Researcher: The target is a bacterial DUF4288 domain-containing protein, with the sequence MTRYRLSRLLKTSASEVYLIWEGERRIGQVDIHYADSIIHAHMLLEVDLSDEEIMSLCAQIDEDIVTSYLPCFEREEFVITIFRGEEMDSFTYPPPQEDAEEE

The starting nanobody, numbered sequentially like the target, is QVQLVESGGGSVQAGGSLRLSCAASGYILILVRAGWFRQAPGKEREGVAALSGVNGRTYYADSVKGRFTVSLDNAKNTVYLQMNSLKPEDTALYYCAARFIPPLREGVYKIASYWGQGTQVTVSA

Computed backbone of the complex, before any changes:
């Protein structure tokens, strides 16, 4: 049983984005890029996690998302750069129609 | 600085059993995946069994399914391969392999794969 739930927000031919949940709380996201010689990810944590918790989450991302099938141990290098922060705002273009605006 | 050391190889007659061990040493390890591979003379290296340290799932090659069992002792950082009902065609040099996560360094997390040097298993008719 894994501690964190990972839900895919989007997938392209060379990238994926997942939201990270602990129970019903969103705790971050991870953006994964599959390059020729490296798999590189940026993880944004919206909560404080200990080093042990971060390492565990990274291992789960590895096994659940990026690890190829056994017997593949000859995968590209996987690197995650970890950031702490939160979403401040968002922008949509073209703007949504007024029927959703609140006053 | 992570080292994998296999042990438990040797000679046995067909129908016998052996238990291979793969002990990991090094500073702070999180096991992501471990596996056993083998190579007989003149043949390509093949995967035998594997185990995920994250979800506990196990995987086996068809040729060993039902005869071999892979397991993990987290407290000892040791992966085992129990080999029963051994056949002469199981004769090979057996390697363990693992992915471990080193301690975080400056907010960067980097996964690497490691291989042992191998232990010989010989099964006589």
């Amino acid at each position: 049983m894994t501690r964190y739930r990972l839900s895919r927000l989007l997938k392209t031919s060379a990238s994926e984005v997942y939201l990270i949940w602990e129970g019903e709380r969103r705790i971050g996201q991870v953006d994964i890029h599959y390059a020729d010689s490296i798999i590189h990810a940026h993880m944004l944590l919206e909560v404080d996690l200990s080093d042990e918790e971060i390492m565990s989450l990274c291992a789960q991302i590895d096994e659940d998302i990026v690890t190829s099938y056994l017997p593949c141990f000859e995968r590209e290098e996987f690197v995650i750069t970890i950031f702490r922060g939160e979403e401040m705002d968002s922008f949509t273009y073209p703007p949504p129609q007024e029927d959703a605006e609140e006053e | 600085q992570v080292q994998l050391v296999e042990s438990g190889g040797g000679s046995v007659q067909a129908g016998g059993s052996l238990r291979l061990s793969c002990a990991a040493s090094g500073y702070i390890l999180i096991l992501v995946r471990a596996g056993w591979f083998r190579q007989a003379p003149g043949k390509e290296r093949e995967g035998v069994a594997a185990l995920s340290g994250v979800n506990g799932r196990t995987y086996y090659a068809d040729s060993v399914k039902g005869r071999f069992t892979v397991s993990l002792d987290n407290a000892k950082n040791t992966v085992y391969l129990q080999m029963n009902s051994l056949k002469p065609e199981d004769t090979a040099l057996y390697y363990c392999a693992a992915r471990f996560i080193p301690p975080l360094r400056e907010g960067v997390y980097k996964i690497a794969s490691y291989w042992g040097q191998g232990t010989q298993v010989t099964v006589s008719a």

Modeller: All structures and outcomes here are computed, and none is a laboratory measurement.

Researcher: The first trial is S113D in CDR3, where serine only grazes the target's Phe73. What happens?

Modeller: The swap is predicted to be helpful, giving us the running best. Aspartate rests against Phe73, and that fuller contact may explain the gain, although the binder's Arg45 loses its salt bridge to the target's Glu74.

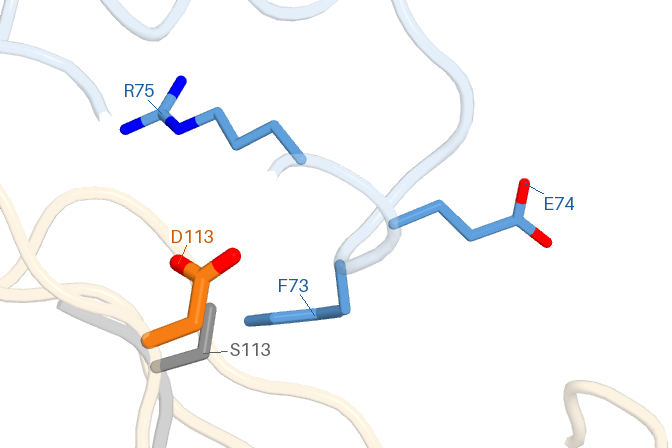
S113D beside the target's Phe73, Glu74 and Arg75, with the old side chain gray, the new one orange and target residues blue. In every panel, a dashed line is a polar contact in that particular model; the discussion ignores those that don't recur across predictions.

Researcher: What about V32H with K110R? In CDR1, Val32 lies against the target's Ala59, Asp62 and Glu63. In CDR3, Lys110 touches its Val79 and forms a salt bridge with Glu77.

Modeller: This design is predicted to bind more tightly, so both swaps stay. Each retains the old contacts, and histidine adds a hydrogen bond to Asp62. A polar ring plausibly suits that acidic helix, but neither swap can take sole credit.

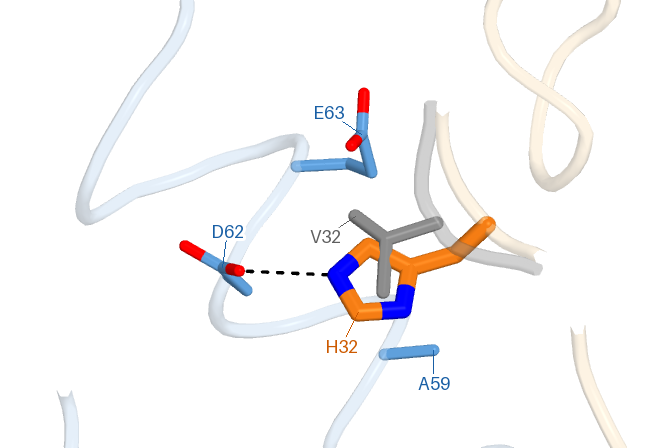
V32H with the target's Ala59, Asp62 and Glu63.

Researcher: Next come N55Y and Y59L in CDR2, plus I111L in CDR3. Asn55 brushes the target's Glu63 and Asp64, Tyr59 covers its Leu70 and Pro71, and Ile111 meets its Phe78 through packing and a backbone hydrogen bond.

Modeller: The combination is predicted to be very damaging and is dropped. No reliable binding pose emerges. Losing the ring at 59 or reshaping 111 could spoil the fit, but the cause is unresolved.

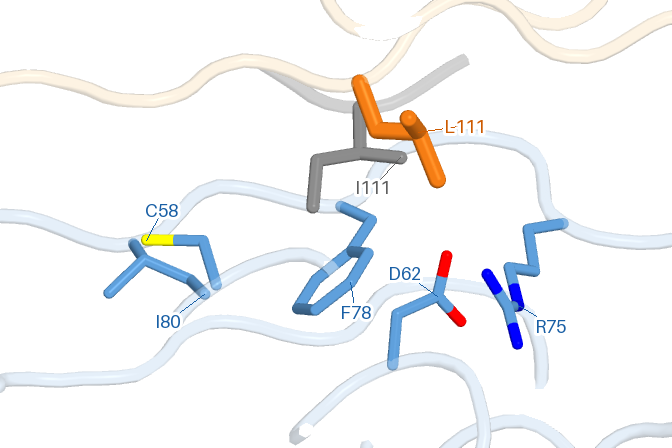
I111L near the target's Asp62, Phe78 and Ile80.

Researcher: And R99Q with D113N? The binder's Arg99, in CDR3, hydrogen-bonds to the target's Cys72 backbone and lies against Arg75 despite their like charges. Asp113 rests on the target's Phe73.

Modeller: Weaker binding is predicted, so the running best stands. Gln99 keeps the Cys72 bond, while Asn113 keeps Phe73 and bonds to the Arg75 backbone. Removing the apparent repulsion brings no net gain, perhaps because one of the discarded charges is useful.

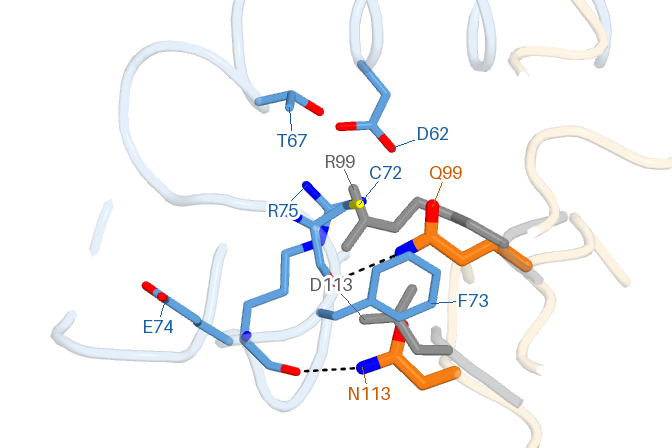
R99Q and D113N near the target's Cys72, Phe73 and Arg75.

Researcher: How do H32M and A98Y fare? His32 sits on the target's Ala59, Asp62 and Glu63, bonding to Asp62, while CDR3's Ala98 hardly reaches its Phe73.

Modeller: They are predicted to be severely harmful, and neither stays. The binder's placement becomes uncertain. Methionine cannot replace histidine's hydrogen bond, and tyrosine may be too bulky for an alanine's space.

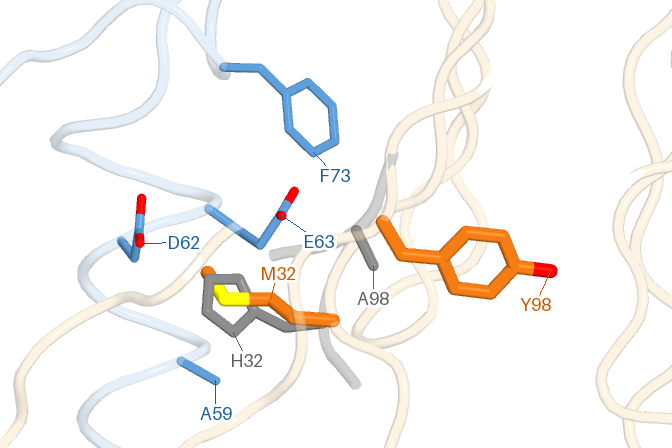
H32M and A98Y with the target's Ala59, Asp62, Glu63 and Phe73.

Researcher: Take R57D with I101V. CDR2's Arg57 hydrogen-bonds to the target's Ser68 backbone, and CDR3's Ile101 lies across its Met55, Cys58 and Ala59.

Modeller: The pair is predicted to bind far more weakly and is set aside. Asp57 has no lasting contact, and Val101 reaches only Met55. The shorter valine may underfill this patch of helix, though its effect isn't isolated.

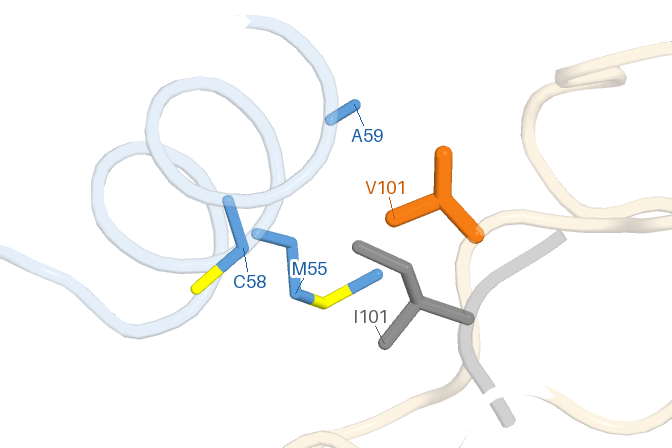
I101V against the target's Met55, Cys58 and Ala59.

Researcher: Then R33L, A34M and Y59F? In CDR1, Arg33 forms a salt bridge with the target's Glu63, touches Phe73 and bonds to the backbone of Thr67, Tyr69 and Leu70. The binder's Ala34 skims Phe73, and its Tyr59 covers Leu70 and Pro71.

Modeller: These are predicted to be highly damaging, leaving the running best unchanged. There is no dependable pose. Leucine can supply none of arginine's polar bonds, making R33L a likely suspect, though the other swaps may contribute.

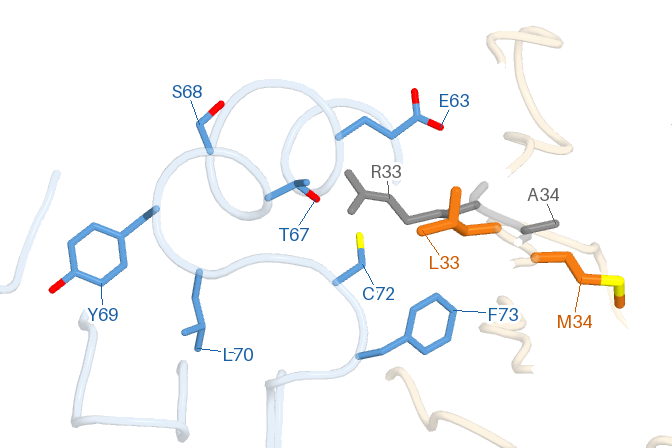
R33L and A34M near the target's Glu63, Thr67, Tyr69, Leu70 and Phe73.

Researcher: What of A50H with R99K? CDR2's Ala50 touches the target's Leu70, and Arg99 still meets its Cys72 backbone and Arg75.

Modeller: Much weaker binding is predicted, and both are discarded. His50 makes no stable contact. Lys99 touches Cys72 and Phe73 but lacks the backbone bond, and the binder's Arg33 loses packing on the target's Glu63 and Thr67. The larger histidine may disturb its neighbours.

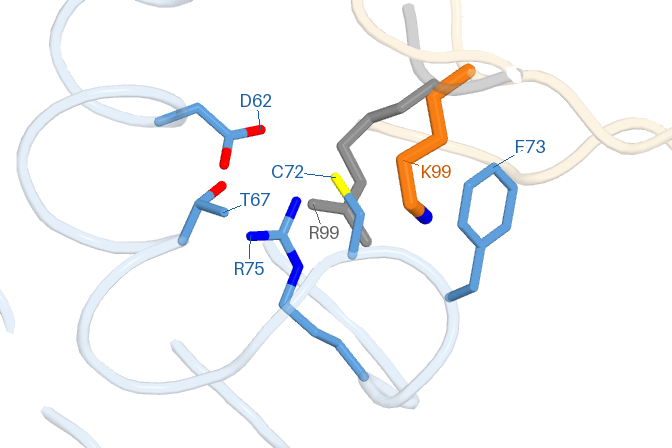
R99K near the target's Cys72, Phe73 and Arg75.

Researcher: Suppose Arg99, beside those same target residues, changes through R99E, together with Y109I. CDR3's Tyr109 lies on the target's Ile54, Met55 and Ile82 and pairs with the Ile80 backbone.

Modeller: That is predicted to be harmful, so neither is kept. Ile109 preserves those contacts and adds Cys58. Glu99 forms a salt bridge with Arg75 but sits near the target's Asp62, so it may simply trade one repulsion for another.

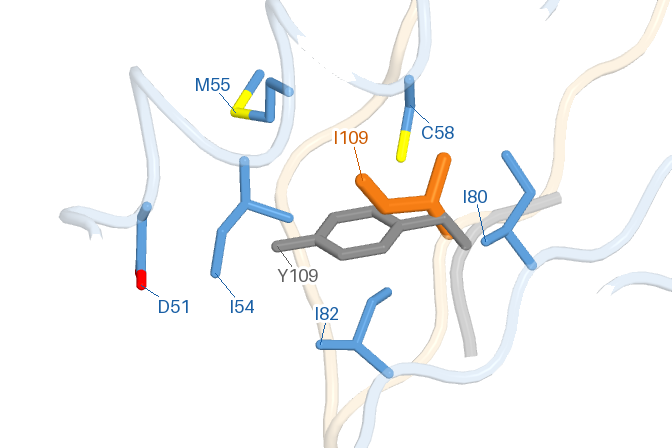
Y109I among the target's Ile54, Met55, Cys58, Ile80 and Ile82.

Researcher: How does S52N do alone? Ser52, in CDR2, hydrogen-bonds to the target's Glu63.

Modeller: It is predicted to be strongly damaging and is not retained. No trustworthy pose results. Asparagine can also donate a hydrogen bond, so perhaps its extra size fits poorly among the present neighbours.

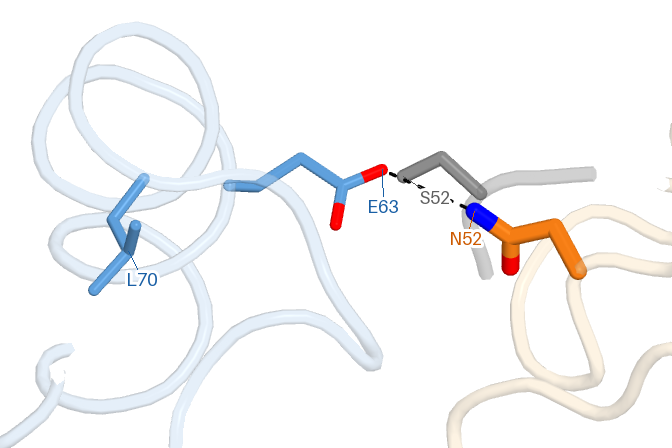
S52N near the target's Glu63 and Leu70.

Researcher: Now I28P and P102Q. CDR1's Ile28 has no lasting target contact, and CDR3's Pro102 only brushes the target's Met55.

Modeller: Together they are predicted to be advantageous and join the running best. Neither new residue holds onto the target. Elsewhere, the binder's Arg99 gains a salt bridge to Asp62 and its Gly107 a backbone bond to Ile82. Proline restricts the backbone, so these swaps may act through loop shape.

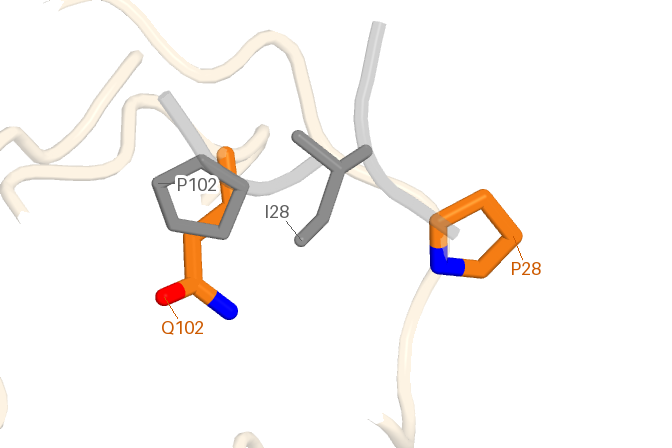
P102Q and I28P, with no target residue near enough to draw.

Researcher: What if S52N comes with E106P? Ser52 bonds to the target's Glu63, while CDR3's Glu106 has no regular partner on the target.

Modeller: This version is predicted to bind much more weakly, and we keep the running best. Asn52 maintains the bond and Pro106 stays clear of the target. The binder's Arg33 loses contacts with Glu63 and Thr67, which may contribute.

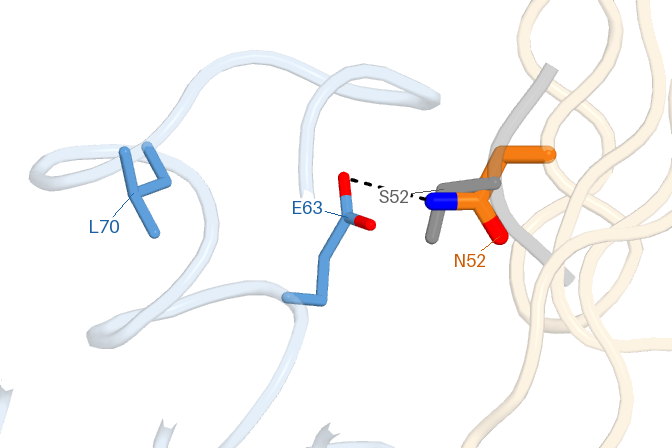
S52N with the target's Glu63 and Leu70.

Researcher: And L51Y, where CDR2's leucine scarcely meets the target's Leu70?

Modeller: The swap is predicted to be harmful and is left out. Tyrosine finds no stable target contact, and the binder's Arg33 lets go of the target's Thr67. The larger ring may shift nearby residues while offering nothing itself.

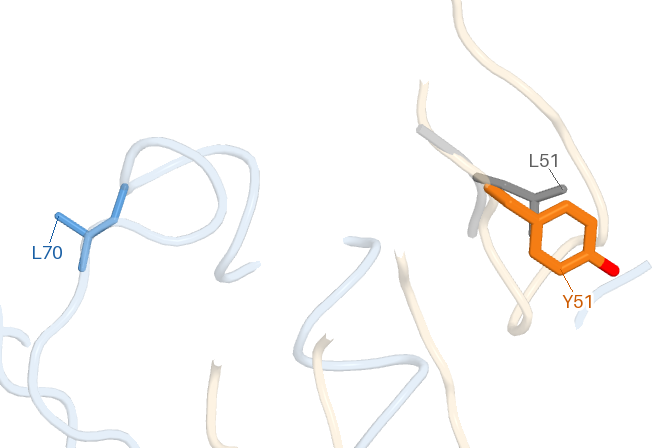
L51Y near the target's Leu70.

Researcher: Consider I30R with A34G, both in CDR1. Ile30 rests on the target's Met55, and Ala34 skims its Phe73.

Modeller: Tighter binding is predicted, and both carry forward. Arg30 keeps Met55, adds Ser56 and forms a salt bridge with the target's Glu52. Gly34 still only skims Phe73, while the binder's Trp115 gains a bond to that residue's backbone. Arginine's long stem and charged tip plausibly suit this helix, though glycine may help too.

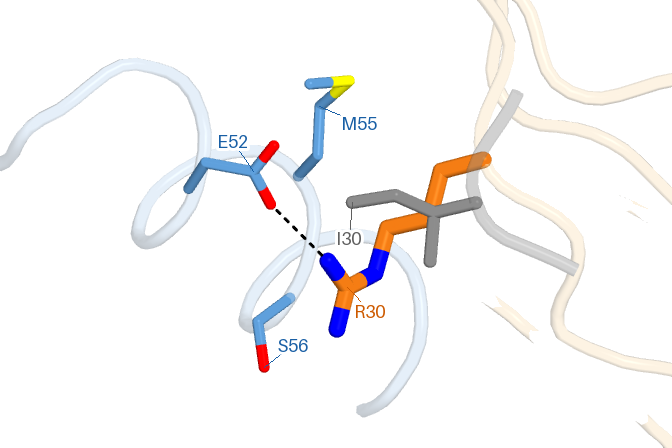
I30R beside the target's Glu52, Met55 and Ser56.

Researcher: How about L31I with S52N? CDR1's Leu31 has no persistent target contact, and Ser52 still bonds to the target's Glu63.

Modeller: The pair is predicted to be damaging, so it goes no further. Ile31 remains uninvolved, and Asn52 touches Glu63 without the hydrogen bond. That loss, along with the binder's Trp115 bond to Phe73, may account for it.

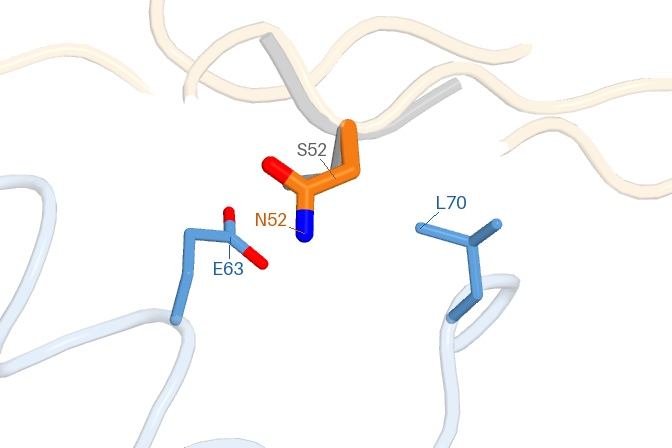
S52N beside the target's Glu63 and Leu70.

Researcher: What follows from H32V with T58I? His32 touches the target's Ala59 and Glu63 and bonds to Asp62, while CDR2's Thr58 grazes its Leu70.

Modeller: They are predicted to be tolerated, with little change, so the running best remains. Val32 touches only Glu63, and Ile58 still grazes Leu70. New bonds elsewhere, including the binder's Arg99 to Glu63, may compensate. Histidine appears dispensable in this setting.

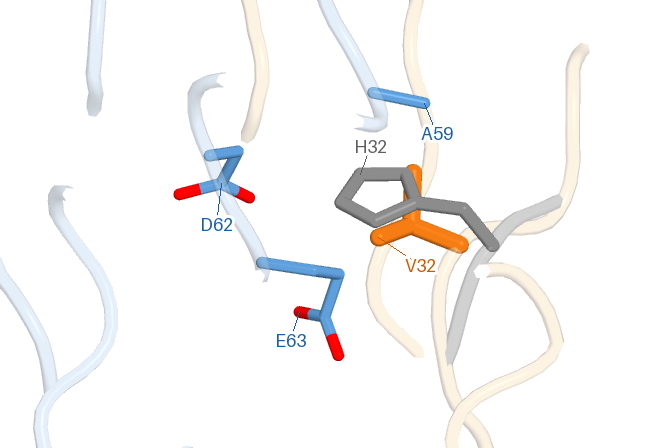
H32V with the target's Ala59, Asp62 and Glu63.

Researcher: And S52N, R57D and F100I together? Ser52 bonds to the target's Glu63, Arg57 now only brushes its Leu70, and CDR3's Phe100 has no steady partner there.

Modeller: This combination is predicted to be helpful and becomes the running best. Asn52 both bonds to Glu63 and packs against it, Asp57 brushes Leu70, and Ile100 stays off the target. The binder's Arg30 and Arg99 lose their salt bridges to Glu52 and Asp62. The contacts don't readily explain the gain, and the earlier setbacks with S52N and R57D suggest that their effects depend on the surrounding sequence.

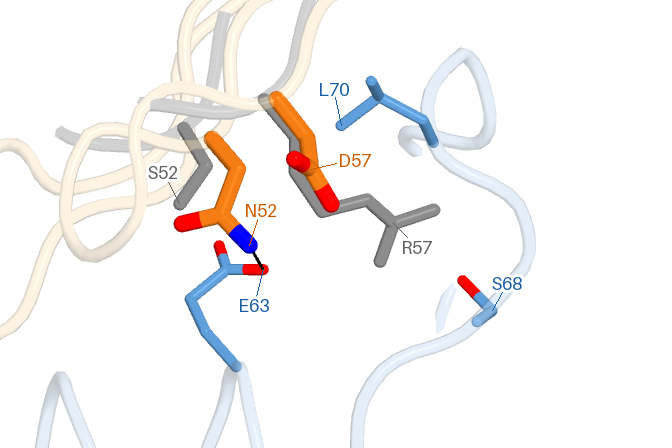
S52N and R57D near the target's Glu63, Ser68 and Leu70.

Researcher: Which design is best overall?

Modeller: That one, which is predicted to bind far more tightly than the start, with a confidently modelled interface. It carries I28P, I30R, V32H, A34G, S52N, R57D, F100I, P102Q, K110R and S113D, and its sequence is QVQLVESGGGSVQAGGSLRLSCAASGYPLRLHRGGWFRQAPGKEREGVAALNGVNGDTYYADSVKGRFTVSLDNAKNTVYLQMNSLKPEDTALYYCAARIIQPLREGVYRIADYWGQGTQVTVSA

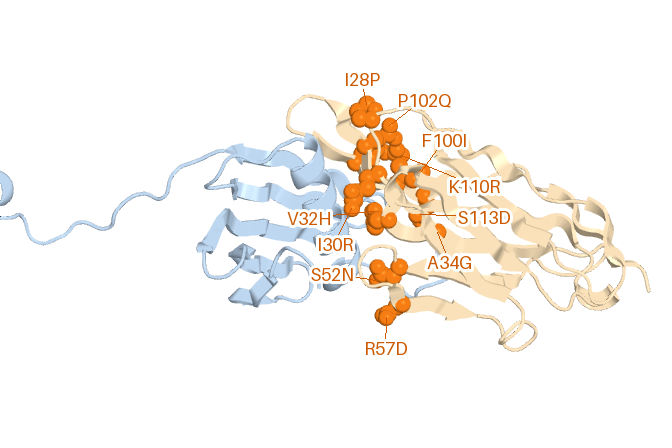
The final complex, with the target pale blue, the binder pale orange and side chains that differ from the start as orange spheres.

Researcher: So what does this target want from a binder?

Modeller: Along the target's helix, the predictions favor positive or hydrogen-bonding side chains facing Asp62 and Glu63: the binder's Arg33, a small donor at 52 and, less strictly, His32. The greasier patch around the target's Met55 suits the binder's Ile101, Tyr109 and the stem of Arg30.

On the target's loop, Leu70 and Pro71 are met by the binder's small Ala50 and aromatic Tyr59, and Phe73 by its Phe37, Ala97, Asp113 and Trp115. Arginine is favored at binder position 99 despite the target's nearby Arg75. The binder's Gly107, Tyr109 and Ile111 pair backbone to backbone with the target's strand at Ile82, Ile80 and Phe78, while a positive residue at 110 meets Glu77.

The predictions discourage tyrosine at binder position 51 and, less certainly because those swaps come in groups, bulk at 34, 50 or 98, shortening Ile101, and replacing Arg33 or Arg99. Asn52 is favored only alongside Asp57 and Ile100, so those swaps are best kept together.